# Minibinder interface with a DUF6431 domain-containing protein

The target is a DUF6431 domain-containing protein from Eubacteriales.

Target sequence: MILMKKYHIVCKDGLYHAVSDENVCCPCCGGSLRVRDSKKRGIIMADGKIQVFLLRRLKCGTCGALHLELPDIFIPYKRYSRDVIERASAGRFPDCPAENSTIYRWSRQKDP

Starting binder: PFFAGMHPESLADFSRMRDMVVSMLQRYQAAGKLSRKSADMFMDMFEEIDHMQDEWEAEQAASGGAAAAKKKHQ

Predicted complex (target, then binder):
């Protein structure tokens, strides 16, 4: 997995893309990465809307490792954007789109 | 293992079906026909499945030309 830090978002025909503003090397071995394919990933945003991103998978030409590019608005294993999770788990989101049981689970996972 | 029981063609079909369901959820939500509880439940389920699939495919790619594939449970 490659966490994207510098990128911009482009929306084309209702499908979101994260375009990297930086080059990165394989986190396993430092080798060069090439785009292998893409896959869709859904997320629930702060307004409660489901958005779909087309995320790239990069393969290292040296070690063969496959890495998913993940914009930092995604928190691994969560289907809500980072700002939703942070605001709700801190108790500052009374109109949060997530169910209370979900918010409770996030509060217990505050230290990822 | 969950994905070990899928043929490569079936895995591609499953991924296509998952993407279609998410698109349907978006349309139902836009039409006001998707409850918050249902949206949360479906999206949480797909997150777990997506992570398992991503990890499995990453393992297959890393071991695709190596003896490590023979060590893995089929």

All structures and binding changes here are computed predictions, not laboratory measurements.

## The target's Ile50 region and nearby polar contacts

The first variant changes binder glutamine 29 to leucine, arginine 36 to lysine, aspartate 40 to valine and aspartate 50 to tryptophan. On the target, Gln29 hydrogen-bonds to the Gly48 and Ile50 backbone, Arg36 to the Cys96 and Pro97 backbone, and Asp40 to Tyr80 and Thr102; Asp50 forms salt bridges with Arg41 and Arg79. The predicted effect is strongly negative, and no reliable complex emerges. Three polar side chains become hydrophobic together, so no single cause can be identified.

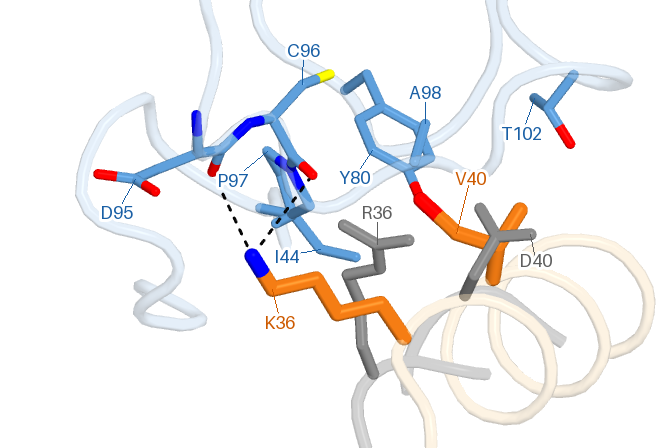
Aspartate 40 to valine and arginine 36 to lysine near target Tyr80, Pro97 and Thr102, with old side chains gray, new ones orange and target residues blue. Only one of the repeated predictions is pictured each time, with dashes for its possible hydrogen bonds; the discussion ignores those that don't recur across predictions.

Returning to the starting design as the parent, the next variant takes arginine 36 to asparagine and aspartate 50 to lysine, replacing partners of target Pro97 and Arg41. The binder's placement becomes uncertain, with a strongly negative predicted effect. Asparagine may be too short, and lysine may be repelled by the target's arginines.

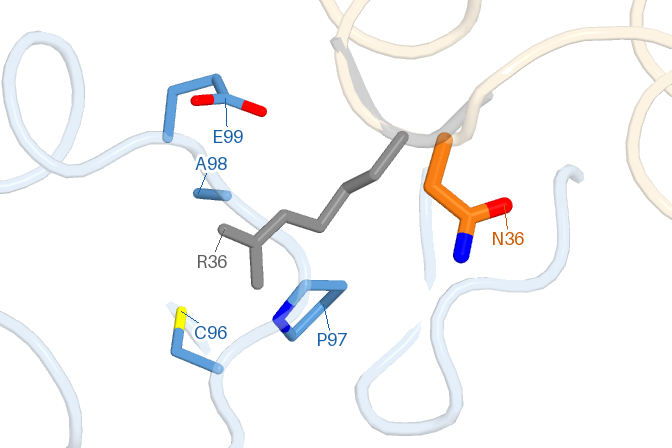
Arginine 36 to asparagine, overlaid on the parent's pose near target Pro97 and Glu99.

Glutamine 29 to phenylalanine is paired with alanine 39 to aspartate. Gln29 packs against target Lys49 and Ile50, while Ala39 grazes target Ile44 and Ile50. The predicted effect is very negative, without a dependable pose. Phenylalanine cannot make glutamine's hydrogen bonds, and aspartate would put a charge beside hydrophobic residues.

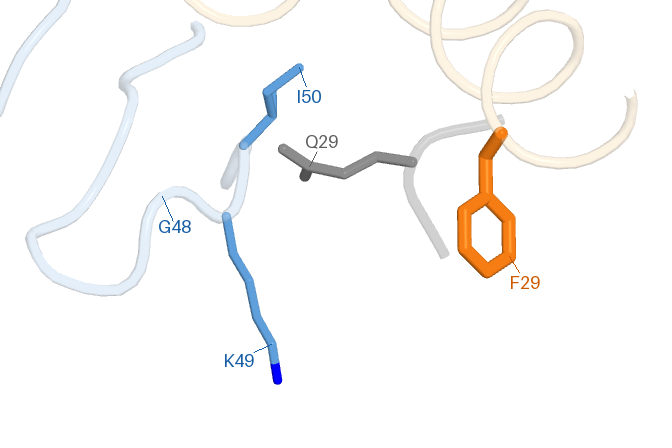
Glutamine 29 to phenylalanine, overlaid on the parent's pose beside target Gly48, Lys49 and Ile50.

Glutamine 29 to tyrosine changes only the partner of the target's Gly48 and Ile50 backbone. This alone has a large negative predicted effect and leaves the docking unresolved. A rigid ring probably cannot reproduce the way glutamine's amide meets that backbone.

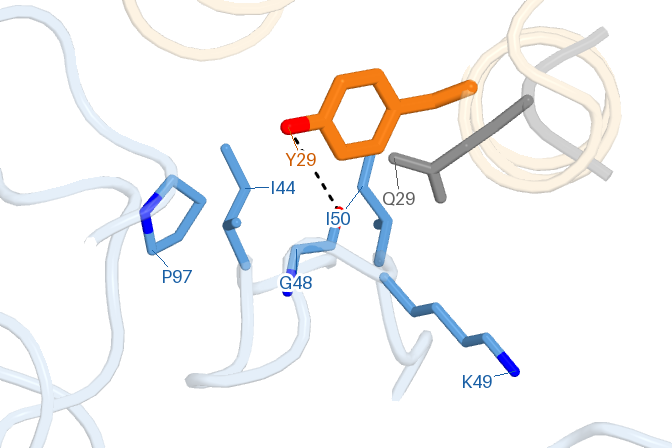
Glutamine 29 to tyrosine beside target Gly48, Lys49 and Ile50.

Alanine 39 to methionine comes with aspartate 54 to glutamine. Ala39 lies near the two target isoleucines, and Asp54 pairs with target Lys39 and Arg41. No credible pose results, and the predicted effect is strongly negative. Crowding by methionine or loss of the salt bridges could explain it.

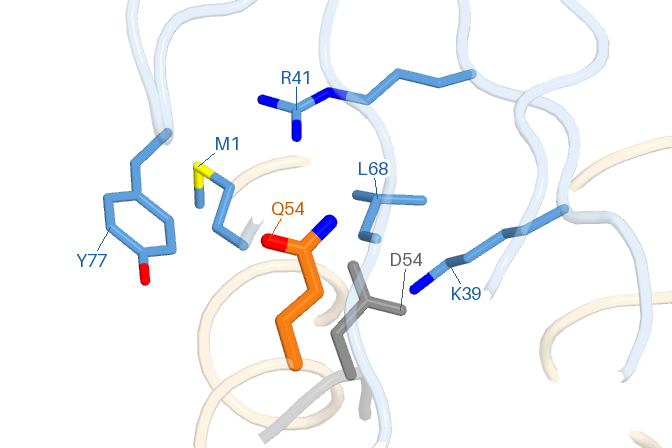
Aspartate 54 to glutamine near target Lys39 and Arg41.

## The second helix and the target's Tyr77–Tyr80 loop

Glutamate 47 to glutamine neutralizes a binder residue that hydrogen-bonds to the backbone of target Tyr77 and Lys78 and packs against both, as well as Arg79. The predicted effect is positive, and this variant becomes the parent. The pose shifts: binder Gln47 and Glu48 rest against target Lys78, while binder Asp40 loses target Tyr80 and binder Lys37 loses target Glu99. These contacts do not readily explain the gain.

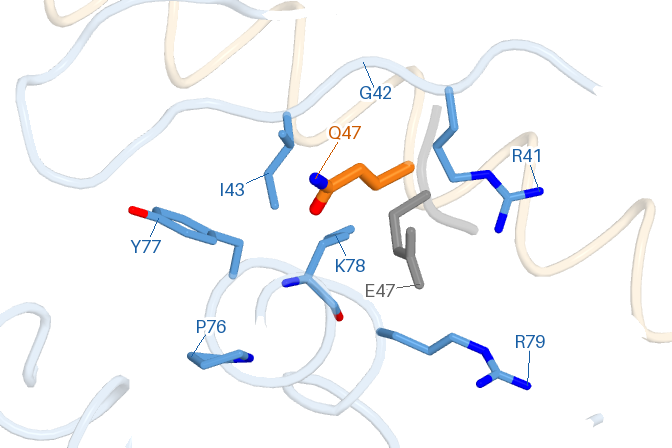
Glutamate 47 to glutamine beside target Tyr77, Lys78 and Arg79.

The next variant combines glutamine 29 to arginine, leucine 34 to isoleucine, glutamate 48 to leucine and aspartate 54 to glutamate. The old residues respectively bond to the target's Gly48 and Ile50 backbone, brush Ile50, pack on Lys78, and pair with Lys39 and Arg41. The predicted effect is sharply negative, with no settled pose. Losing Gln29 is a plausible contributor, though not isolated here.

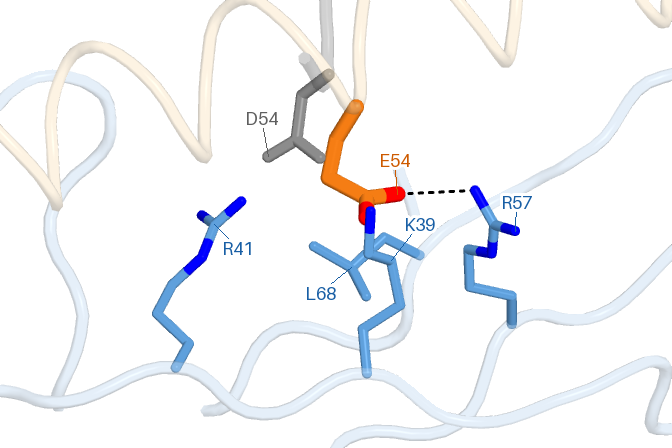
Aspartate 54 to glutamate near target Lys39, Arg41 and Arg57.

Aspartate 40 to histidine and aspartate 44 to glutamate replace residues that now only skim target Ile44 and Lys78, respectively. A large positive effect is predicted, and both mutations carry forward. In a different pose, binder His40 packs against and hydrogen-bonds to target Tyr80, and binder Glu44 forms a salt bridge with target Arg79. The larger side chains probably reach this loop more easily, though their contributions cannot be separated.

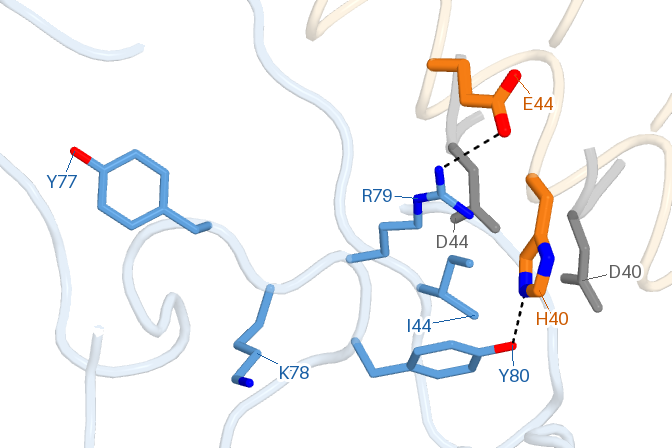
Aspartate 40 to histidine and aspartate 44 to glutamate near target Arg79 and Tyr80.

On this parent, arginine 18 to methionine joins leucine 34 to tryptophan, glutamate 44 to lysine and glutamate 57 to glutamine. On the target, Arg18 contacts Lys39 and Lys40, Leu34 contacts Lys49 and Ile50, and the glutamates pair with Arg79 and Arg57. The predicted effect is strongly negative. The pose shifts, and binder Trp34 gains a hydrogen bond to the target's Gly48 backbone, but both salt bridges disappear. Binder Arg36 also loses target Pro97 and Glu99. These losses likely outweigh the new bond.

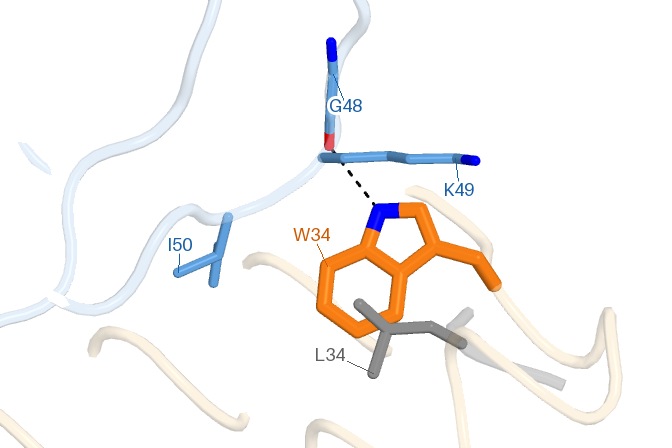
Leucine 34 to tryptophan beside target Gly48, Lys49 and Ile50.

Another variant takes arginine 18 to leucine, arginine 36 to glutamine, alanine 39 to isoleucine and methionine 43 to tyrosine. Arg18 touches target Lys39 and Lys40, Arg36 pairs with target Glu99, and Ala39 and Met43 face target Ile44 and Ile50. The complex cannot be modelled with confidence, and the predicted effect is very negative. Two bulkier neighbors may overfill the hydrophobic patch, while glutamine gives up a salt bridge.

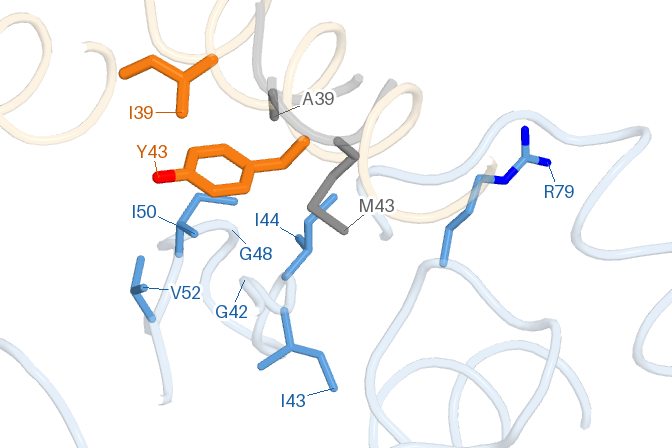
Methionine 43 to tyrosine and alanine 39 to isoleucine near target Gly42, Ile44 and Ile50.

Glutamine 47 to arginine accompanies aspartate 50 to leucine. Gln47 lightly contacts target Arg79, and Asp50 pairs with target Lys39 and Arg41. A strongly negative effect is predicted, with the binder's position uncertain. Adding a positive charge and removing a negative one probably both suit this basic surface poorly.

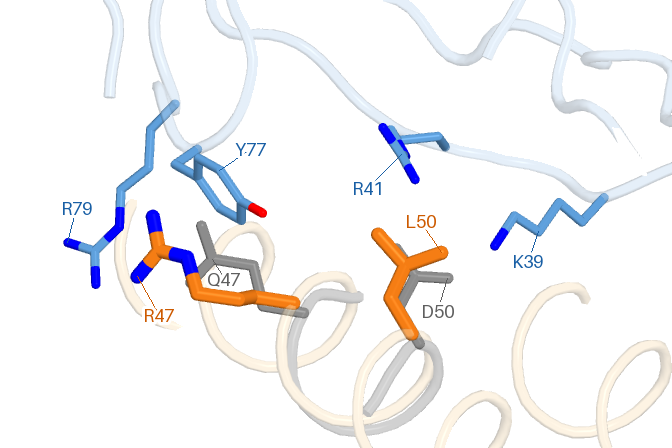
Aspartate 50 to leucine and glutamine 47 to arginine, overlaid on the parent's pose near target Lys39, Arg41 and Arg79.

Serine 38 to aspartate and alanine 69 to lysine, at positions without steady target contacts, come with glutamate 44 to aspartate and glutamine 47 to glutamate. Glu44 pairs with target Arg79, which Gln47 only grazes. The predicted effect is positive, and all four mutations enter the parent. Binder Asp44 and Glu47, both starting residues restored, now each form a salt bridge with target Arg79, while Asp38 and Lys69 stay clear of the target. The double pairing may explain the gain, suggesting that the preferred residue at 47 depends on the pose.

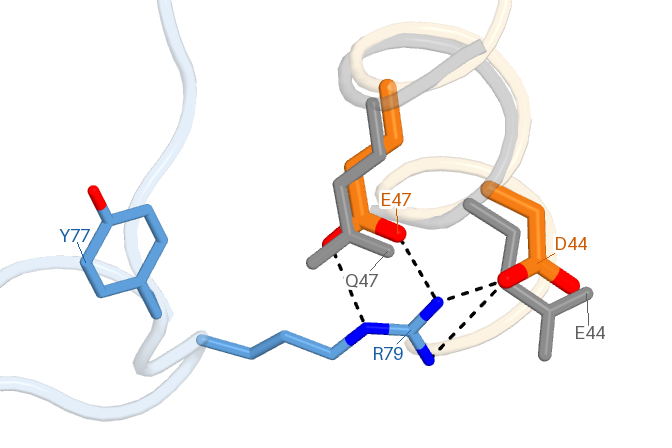
Glutamate 44 to aspartate and glutamine 47 to glutamate near target Tyr77 and Arg79.

## The hydrophobic patch and its polar rim

Leucine 11 to arginine, aspartate 19 to tyrosine, glutamine 29 to glutamate and histidine 40 to tryptophan are tried together. On the target, Leu11 brushes Arg36, Asp37 and Arg57, Asp19 pairs with Lys40, Gln29 bonds to the Ile50 backbone, and His40 bonds to Tyr80. The predicted effect is strongly negative, with no trustworthy pose. Several polar contacts are at risk; glutamate, for example, lacks glutamine's hydrogen-bond donor.

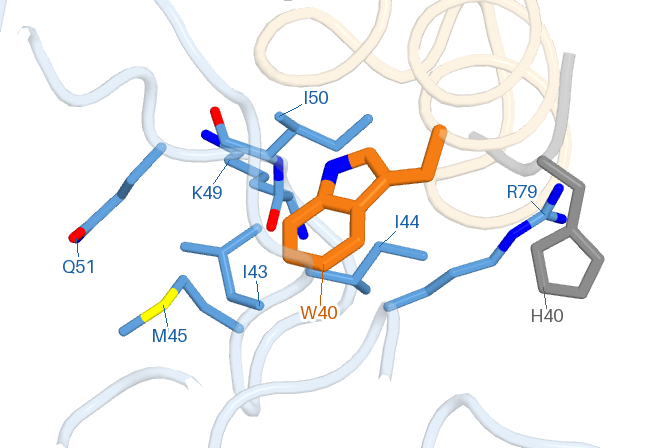
Histidine 40 to tryptophan, overlaid on the parent's pose near target Ile44, Ile50 and Arg79.

Leucine 25 to phenylalanine is combined with methionine 43 to glutamate. Both old residues pack on target Ile50, and Met43 also meets target Gly42, Ile44 and Arg79. Docking becomes unreliable, and the predicted effect is very negative. Burying a charge against isoleucines is likely costly, although the larger ring may also interfere.

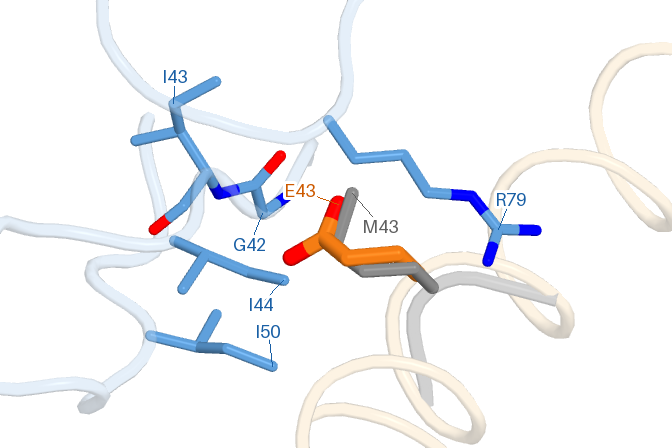
Methionine 43 to glutamate, overlaid on the parent's pose near target Gly42, Ile44, Ile50 and Arg79.

Methionine 43 to leucine alters that same packing residue alone. The predicted effect is neutral, so the parent keeps methionine. Leucine touches the same four target residues, while binder Phe46 trades target Arg41 for Lys40. A hydrophobic side chain of similar size appears sufficient.

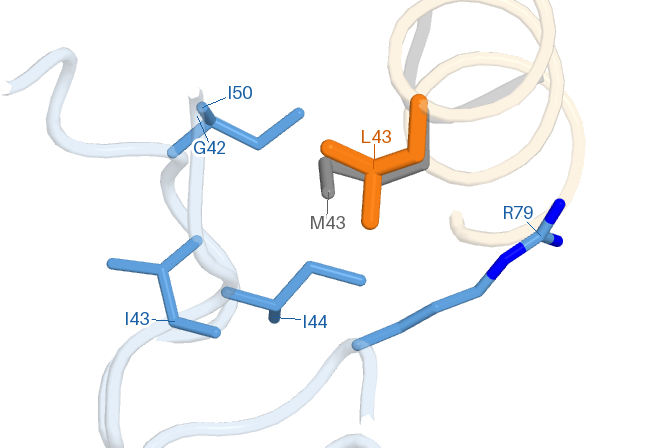
Methionine 43 to leucine beside target Gly42, Ile44, Ile50 and Arg79.

Aspartate 19 to asparagine removes the charge that pairs with target Lys40. Predicted binding is essentially unchanged, and the parent stands. Asparagine hydrogen-bonds to the same lysine, which apparently substitutes for the salt bridge.

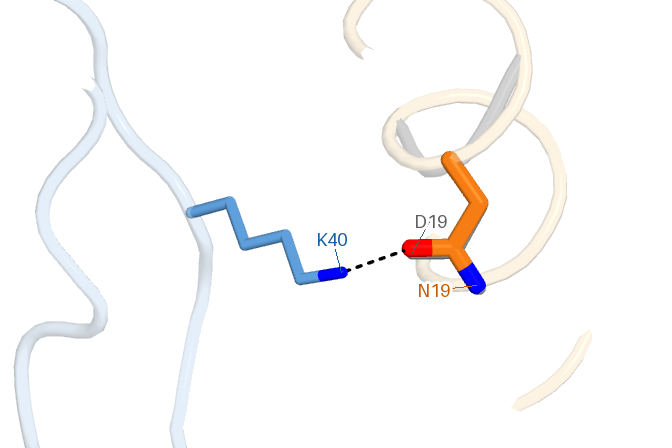
Aspartate 19 to asparagine beside target Lys40.

Leucine 11 to isoleucine joins glutamine 29 to leucine, lysine 33 to leucine and glutamate 47 to tyrosine. On the target, Leu11 skims Arg36, Asp37 and Arg57, Lys33 skims Asp47, Gln29 bonds to the Ile50 backbone, and Glu47 pairs with Arg79. The predicted effect is strongly negative. In a shifted pose, binder Leu29 packs on target Ile50, and the other new residues make no steady contact. Packing probably cannot replace the lost hydrogen bond and salt bridge.

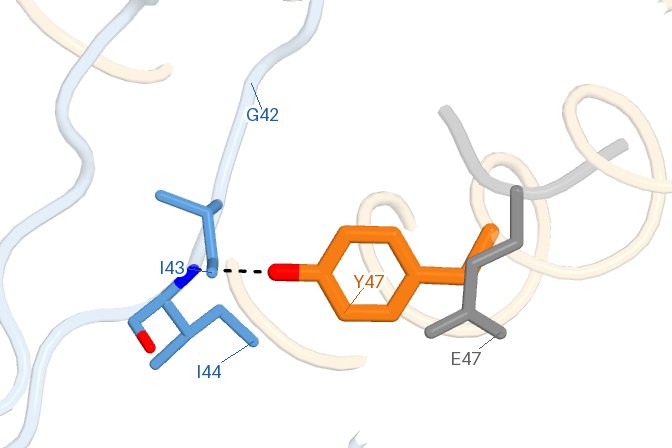
Glutamate 47 to tyrosine near target Gly42, Ile43 and Ile44, with the parent overlaid on the variant's pose.

## The interface as a whole

The best design is the current parent, whose modelled interface is confident and whose predicted binding is far better than the start's. Its net mutations are serine 38 to aspartate, aspartate 40 to histidine and alanine 69 to lysine; only His40 contacts the target steadily.

Final binder: PFFAGMHPESLADFSRMRDMVVSMLQRYQAAGKLSRKDAHMFMDMFEEIDHMQDEWEAEQAASGGAAAKKKKHQ

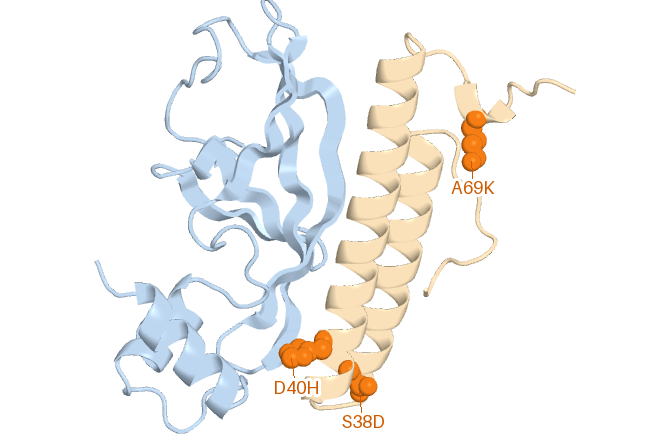
The final complex, with the target pale blue, the binder pale orange and side chains that differ from the start as orange spheres.

The predictions favor a compact hydrophobic center over target Ile44 and Ile50, supplied by binder Leu25, Leu34, Ala39 and methionine or leucine at 43. Around it, they favor binder Gln29 against the target's Ile50 backbone, His40 against target Tyr80, and Arg36 against target Pro97 and Glu99. The target's basic residues are best met by binder acids: Asp44 and Glu47 for Arg79, Asp50 for Lys39, and Glu57 for Arg57. Binder position 19 accepts aspartate or asparagine opposite target Lys40.

The predictions disfavor replacing binder Gln29, putting bulk or charge at 39 or 43, and placing positive or hydrophobic residues at 44, 47 or 50. Of these warnings, only tyrosine at 29 rests on a single mutation; the others are inferred from combinations.